Mutating a minibinder against a tetrapyrrole methylase domain-containing protein

The target was a tetrapyrrole methylase domain-containing protein from Euryarchaeota.

Target sequence: MIIVGVGAGTGMLTEEGIAKIRAAKLIYGSDRAIELAKPYAAVDAELIEITDYKALRTLPDDAVVLSTGDPLMAGLGYLPGEVIPGISSMQVAFARLKASWTNVAVVNAHGKDHASAISRAVADAAAGHSVFVIADPDFSVAELAKALTAVSADMRIAVCEDLGYSYERVAEGTVVQPPDVRSRLFCVVVGY

Starting binder sequence: SEELHHLVANPDLSPEAKAAFQQMADAYDDTAGKQGADSPEAKRLEQEFLDEYDDYQAKHLAQ

Folding the sequences together gives this model.
């Protein structure tokens, strides 16, 4: 199988990813990944929503598996096969903030113990990194901000929602006045 | 196998998950060393590891 990053939102595929999608007869992905790739798929391609992630390993060598954002940013890049990058939500977030990410630490809080994820983010921020947090809908920006006050009360915090869509929102604040969250699809950048 | 130990090295695994997957990888290595990697039991242990690993990863995918 070929794992193709489809980008964080609309128009965030690479030409390399588009070429693989165009050539494929069999394409698997989440609903959102399929919607991002669908404009480039061959008319006769079979587009299938993933319902069993264990079954993906048995797909033929020329099947495409779509991964939202980039496959190695908490995506499907752990599966066997060639990985084609996509524009990650981290790249988009840092572009919107016009902030360097060469010193970033990445924390995946999606589906994990949020207290452990917050503790890792605090440790990385205390070490002088900016931190990119991959959130789920239940992740508390307020709890993260509260914990970060121990590092610096002046630390900047951004909530980046629906990146790459026309309705995207980037809200900036500080850990003492953190932005609110209005979408279920978001990430958080701190210490930029 | 080298693949299983590569997967266990993933820094996104919790300490508990890393320990559990390390035990399964070690059990595979022991069986493959004694019976051969192509033995039915070694193949079963490898598939069990991969099924559990893929379920773990699916829970933690970024949306």
């Amino acid at each position: 199988m070929i794992i193709v990053g489809v980008g964080a939102g609309t128009g965030m595929l690479t030409e390399e990813g588009i070429a693989k999608i165009r050539a494929a007869k069999l394409i698997y992905g989440s609903d959102r990944a399929i919607e991002l790739a669908k404009p480039y798929a061959a008319v006769d391609a079979e587009l299938i929503e993933i319902t069993d992630y264990k079954a993906l390993r048995t797909l033929p060598d020329d099947a495409v598996v779509l991964s939202t954002g980039d496959p190695l940013m908490a995506g499907l890049g752990y599966l066997p096969g060639e990985v084609i990058p996509g524009i990650s939500s981290m790249q988009v977030a840092f572009a919107r903030l016009k902030a360097s990410w060469t010193n970033v630490a990445v924390v995946n809080a999606h589906g994990k113990d949020h207290a452990s994820a917050i503790s890792r983010a605090v440790a990385d921020a205390a070490a002088g990194h900016s931190v990119f947090v991959i959130a789920d809908p239940d992740f508390s920006v307020a709890e993260l901000a509260k914990a970060l006050t121990a590092v610096s009360a002046d630390m900047r915090i951004a909530v980046c929602e629906d990146l790459g869509y026309s309705y995207e929102r980037v809200a900036e604040g500080t850990v003492v006045q953190p932005p609110d969250v209005r979408s279920r699809l978001f990430c958080v950048v701190v210490g930029y | 196998s080298e693949e299983l130990h590569h997967l266990v090295a993933n820094p996104d695994l919790s300490p508990e998950a890393k320990a559990a997957f390390q035990q399964m990888a070690d059990a595979y290595d022991d069986t493959a060393g004694k019976q051969g990697a192509d033995s039915p039991e070694a193949k079963r242990l490898e598939q069990e590891f991969l099924d559990e690993y893929d379920d773990y990863q699916a829970k933690h995918l970024a949306q």

All structures here were computer models, and every effect on binding was predicted from their interfaces rather than measured.

The first step changed A to D at binder position 62, and predicted affinity increased. In this C-terminal loop, the alanine had rested against target A74 and shared a backbone hydrogen bond with it. The aspartate kept that bond, added one from its backbone to target T68, and packed against target I134. Firmer anchoring of the tail may have helped, although the contacts did not point to the negative charge itself. This became the best design so far.

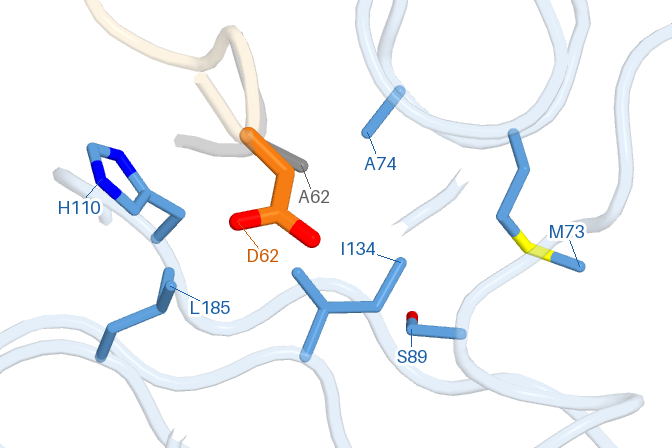
A to D at position 62 near target A74, H110 and I134, with the old side chain in gray, the new one in orange and target residues in blue. Each close-up shows one of several predicted models, with close polar atoms joined by dashes; some don't hold up in repeat predictions, and the text doesn't count them.

Next came L to A at position 61, which the calculation strongly disfavored. The leucine had nestled against target Y53, G75 and L76 while its backbone hydrogen-bonded to target H110. With alanine, the binder could not be placed reliably at all. A methyl group probably filled too little of this largely hydrophobic site to hold the tail, and leucine stayed.

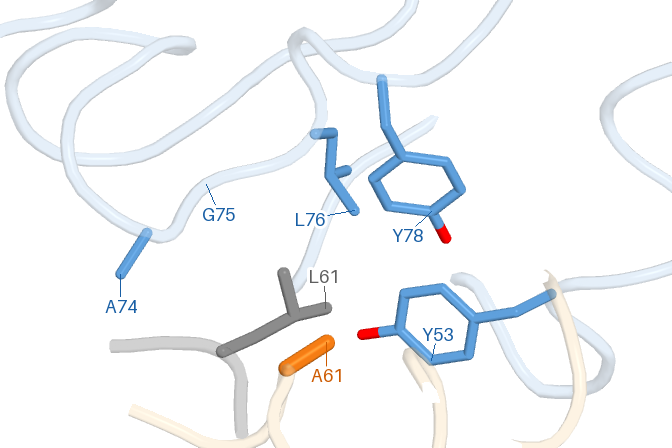
L to A at position 61, with target Y53, G75, L76 and Y78.

Two mutations in the third helix, E to Y at position 46 and Q to M at position 57, were together expected to enhance affinity. Neither residue at 46 made a lasting contact with the target, while both residues at 57 lay against target Y78. Methionine's flexible, nonpolar chain may suit an aromatic ring better than an amide does, but the effects of the two mutations could not be separated. Both were carried forward.

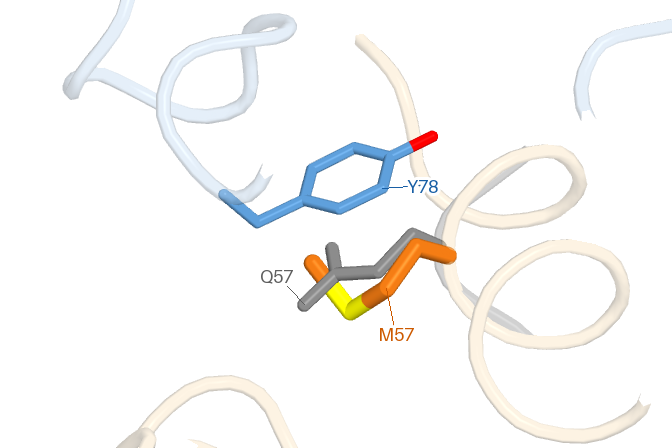
Q to M at position 57, with target Y78.

With L to Y at position 61, the design ranked lower than the best design so far. Tyrosine reached the same target residues as leucine, Y53, G75 and L76, and kept the backbone bond to target H110. However, binder H60 next door lost its hydrogen bond to the H110 backbone. Taken with the alanine result, this suggested a site that needed filling but suited a branched aliphatic group better than a large, flat ring. Leucine was retained.

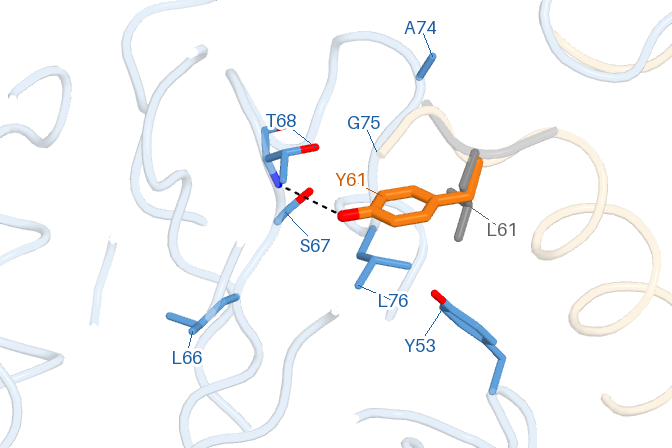
L to Y at position 61, with target Y53, T68, G75 and L76.

Changing Q to H at position 63, the binder's C-terminus, left predicted affinity about the same. Glutamine had hydrogen-bonded to target T68 and, through its backbone, to target R32. Histidine made backbone bonds to target S30 and T68, hydrogen-bonded to target Y53, and packed on Y53 and L76. Binder L61 meanwhile gave up those two partners for target A74 and Y78. The tail seemed to trade one set of contacts for a comparable one, and glutamine remained.

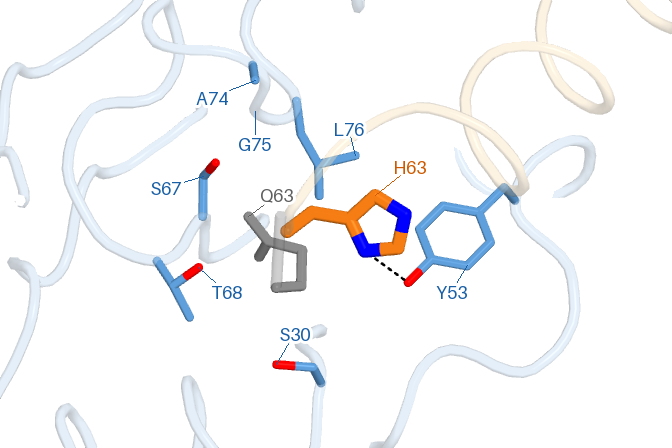
Q to H at position 63, with target S30, Y53, T68 and L76.

The following step, L to I at position 7 in the first helix, decreased predicted affinity. Leucine had only grazed target Y78, and isoleucine made no consistent target contact. Binder D51 and D54 also stopped packing on target K54, and binder D12 lost a hydrogen bond to target N108. Isoleucine branches closer to the backbone and may have altered how the helices sat together. The mutation was dropped.

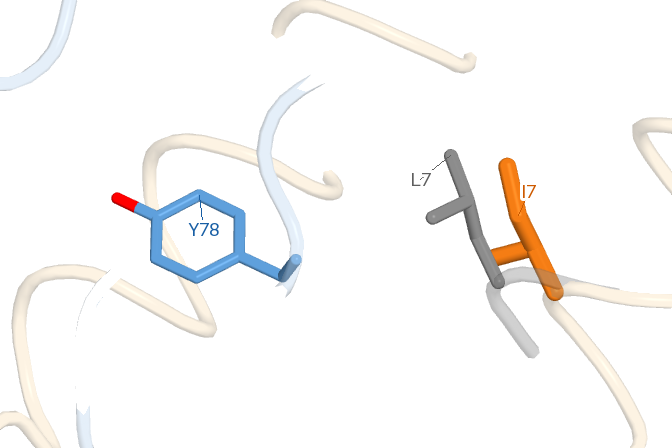
L to I at position 7, with target Y78.

The pair E to N at position 3 and D to S at position 12 was disfavored by the calculation. Binder E3 had lightly brushed target R57, and D12, in a loop, had hydrogen-bonded to target N108 and, by its backbone, to K112. Neither replacement held a contact, although binder E2 picked up a salt bridge with target R57. Removing two acids near basic target residues was a plausible cost, but neither mutation could be singled out. Neither was kept.

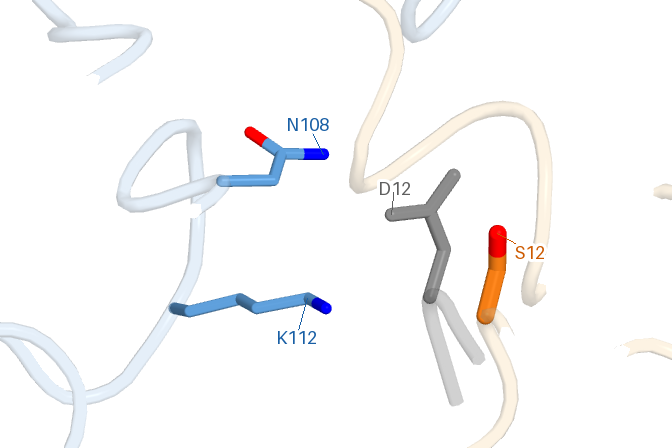
D to S at position 12, with target N108 and K112.

Predicted affinity fell sharply with D to M at position 54 in the third helix. The aspartate had sat against target K54 and R57, forming a salt bridge with the arginine. Methionine still touched both and also reached target Y78, but it could not pair with a charge, and binder Y53 lost its own contact with Y78. Nonpolar packing was apparently a poor substitute for an acid beside two positive side chains, so aspartate stayed.

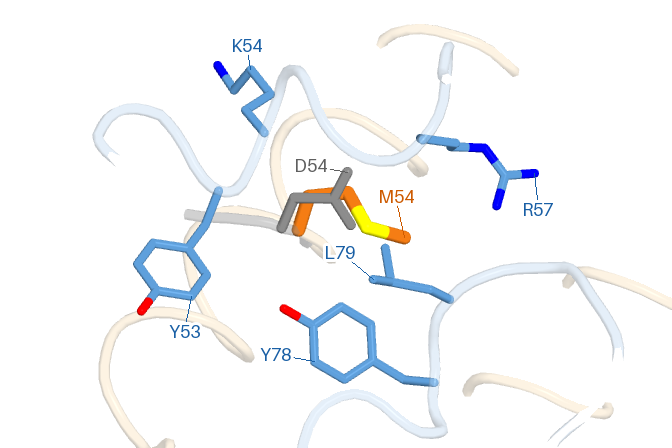
D to M at position 54, with target K54, R57 and Y78.

Combining D to A at position 12 with M to F at position 57 ranked far lower. Alanine lost the aspartate's bonds to target N108 and K112, while phenylalanine packed on target Y78 as methionine had. Binder D55 no longer packed on target K54, and binder H60 loosened its hold on target H110 and G111. The missing acid, the stiffer ring or both could have been responsible. The best design so far was unchanged.

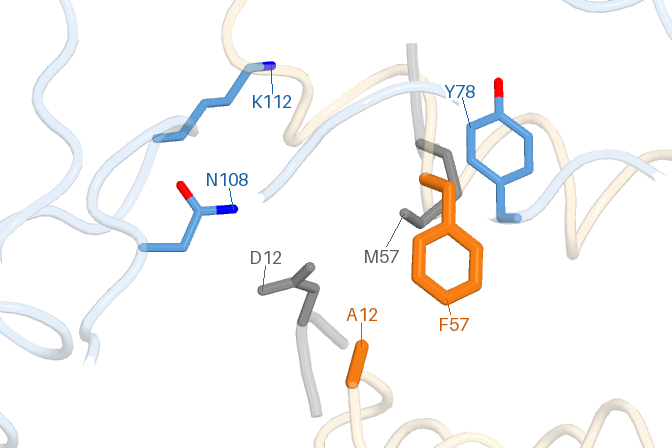
D to A at position 12 and M to F at position 57, with target Y78, N108 and K112.

L to K at position 7, made with D to S at position 62, was expected to reduce affinity greatly. The lysine put a positive charge near target R57, where leucine had been neutral. Serine kept the backbone bond to target A74 and the packing on H110, but lost the aspartate's links to target T68 and I134. Charge repulsion and a looser tail were both reasonable explanations, and this step could not distinguish them. Both mutations were discarded.

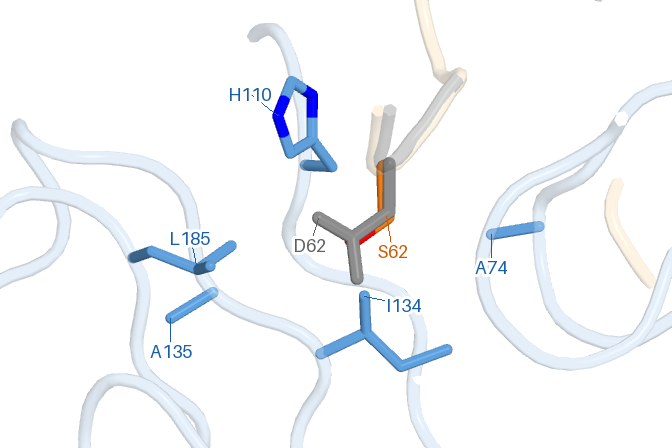
D to S at position 62, with target A74, H110 and I134.

The calculation disfavored L to I at position 13 together with L to Y at position 50. Loop residue 13 went from a glancing contact with target K112 to no regular contact. In the third helix, tyrosine leaned on target R57 just as leucine had, though neighboring binder D51 stopped packing on target K54. These modest changes did not clearly explain the outcome, and both leucines remained.

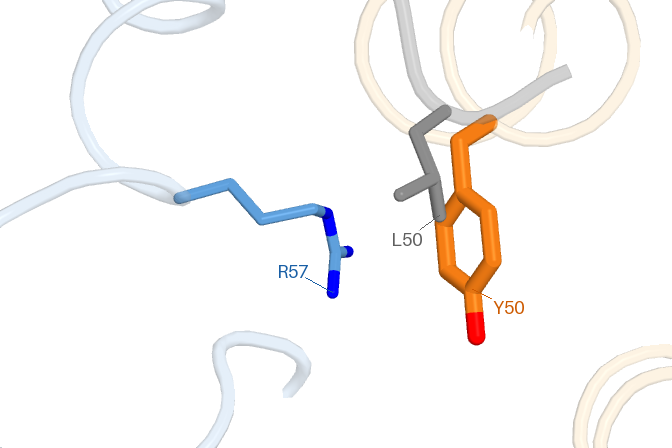
L to Y at position 50, with target R57.

D to E at position 30 plus D to A at position 62 ranked about level with the best design so far. Position 30, in the second helix, stayed out of steady contact with the target. Alanine at 62 lost the packing on target I134 but kept the backbone bonds to T68 and A74, this time retaining a T68 bond that the starting alanine had lacked. That hinted that backbone placement mattered more here than the acid. The pair was not adopted.

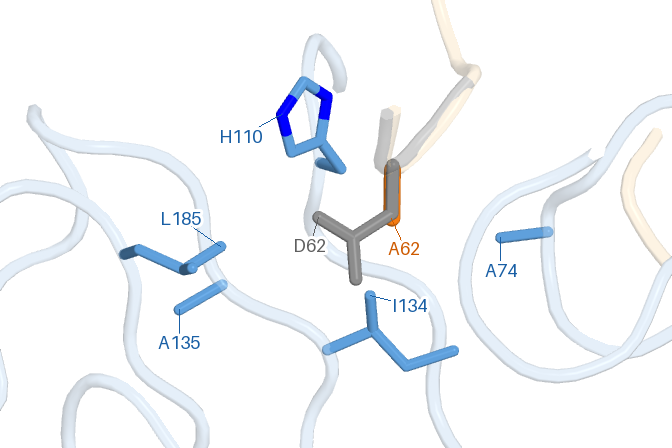
D to A at position 62, with target A74, H110 and I134.

After P to F at position 11, predicted affinity increased. The proline, in the loop following the first helix, had made only a marginal contact with target R120. Phenylalanine packed against target L72, G77 and Y78, and binder E3 gained a salt bridge with target R57. Covering this nonpolar patch with a ring probably outweighed the contacts lost, which included the hydrogen bond from binder D12 to target N108. This became the best design so far.

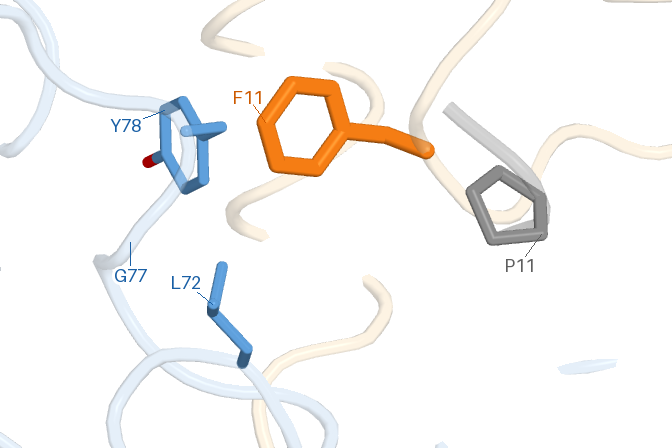
P to F at position 11, with target L72, G77 and Y78 and the old binder superimposed on the new pose.

K to Q at position 59 was neither favored nor disfavored by the calculation. Both residues, near the end of the third helix, only skimmed target H110 and G111. Binder D62 gained a hydrogen bond to target H110, while binder D12 and H60 lost contacts with target K112. The side chain at 59 seemed to contribute little directly, and lysine was kept.

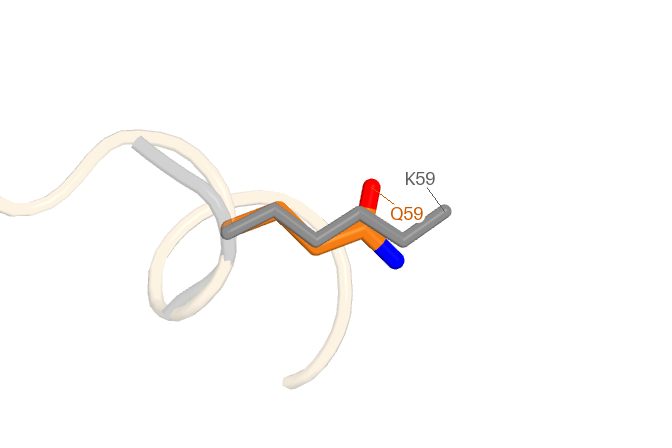
K to Q at position 59, with no target residue close enough to be drawn.

Replacing D with V at position 62 made little difference to predicted affinity. Valine preserved the backbone bonds to target T68 and A74 and the packing on H110. It lost the contact with target I134, and binder Q63 lost its hydrogen bonds to T68. Because this mutation was made alone, it gave clearer evidence that the charge at 62 was dispensable while the backbone bonds held. Aspartate nevertheless stayed in place.

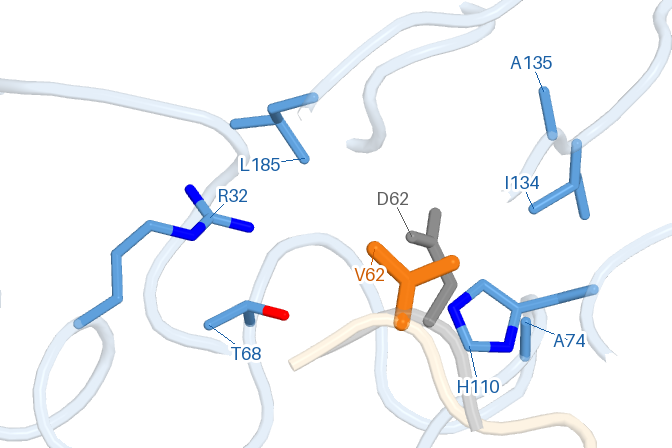
D to V at position 62, with target T68, A74, H110 and I134.

With A to P at position 58, the ranking was essentially unchanged. Proline packed on target Y53 as alanine had, although binder D54 stopped packing on target R57 and the tail lost some contact with target H110 and T68. Proline usually disrupts a helix, but so near the end of this one a distortion may have cost little. Alanine was retained.

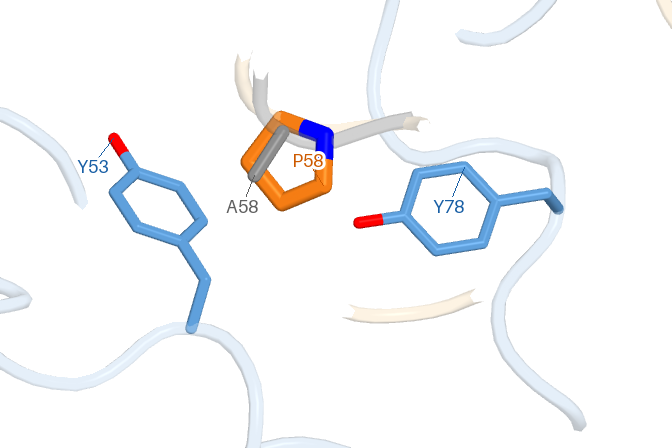
A to P at position 58, with target Y53 and Y78.

L to D at position 50 brought a large decrease in predicted affinity. Leucine had lain against target R57, whereas aspartate sat by target K54 and close to the like-charged target D52. The binder shifted on the target: its E3 switched salt bridges from R57 to K54, and its D12 lost a salt bridge with K112. Lost nonpolar packing and repulsion from D52 probably both contributed. The mutation was rejected.

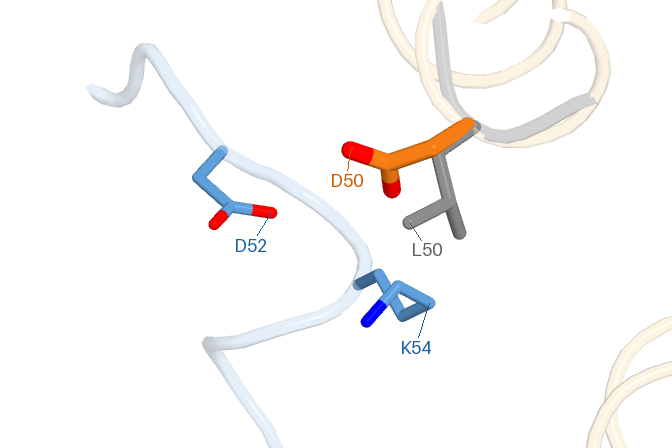
L to D at position 50, with target D52 and K54 and the old binder superimposed on the new pose.

L to K at position 50 was expected to reduce affinity. Lysine still packed on target R57 but brought a positive charge next to it. Binder E3 lost its salt bridge to that arginine, and binder D54 and A58 lost packing on target K54 and Y53, respectively. Since either charge had fared worse than leucine, this spot appeared to prefer a neutral side chain against the arginine's hydrocarbon stem. Leucine stayed.

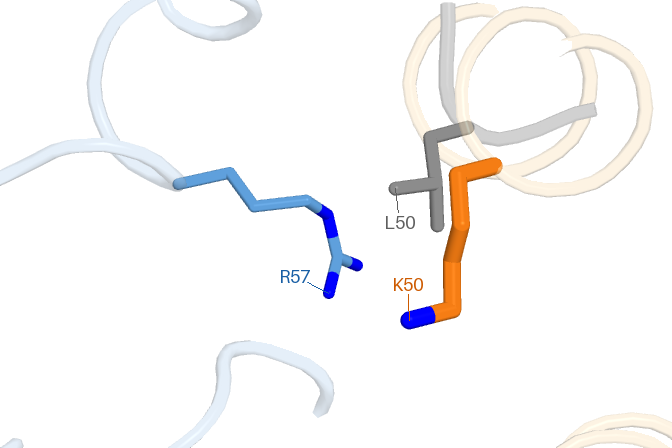
L to K at position 50, with target R57.

The best design overall carried P to F at position 11, E to Y at position 46, Q to M at position 57 and A to D at position 62. It ranked far higher than the starting design, and its interface was modelled with confidence.

Final binder sequence: SEELHHLVANFDLSPEAKAAFQQMADAYDDTAGKQGADSPEAKRLYQEFLDEYDDYMAKHLDQ

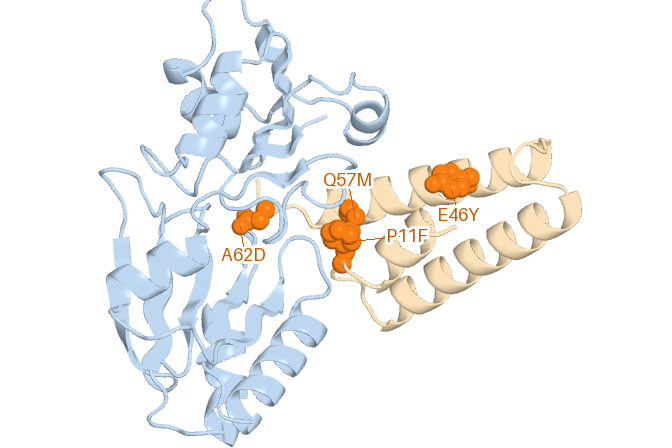
The whole final complex, with the target in pale blue, the binder in pale orange and the side chains that differ from the start as orange spheres.

For this target, the predictions favored nonpolar side chains over the surface formed by its Y53 and L72 through Y78. Leucine at binder position 61 was preferred to both a smaller and a larger residue, and phenylalanine at 11 covered target L72, G77 and Y78. Binder Y53 and M57 also packed on Y78, though the methionine was favored only as part of a pair.

Around target K54 and R57, the calculation favored an acid at binder position 54, accompanied in the model by salt bridges from binder E3 and D55, with neutral leucine at 50. Binder D12 paired with target K112 and R120, but its value was never tested alone. The tail, positions 60 to 63, was held largely by hydrogen bonds involving backbone atoms, to target R32, T68, A74, N108, H110 and G111. Positions 58, 59, 62 and 63 tolerated some substitution without a predicted gain. The changes to avoid, by these predictions, were alanine or tyrosine at 61, a nonpolar replacement for the acid at 54, either charge at 50, and even the conservative swap to isoleucine at 7.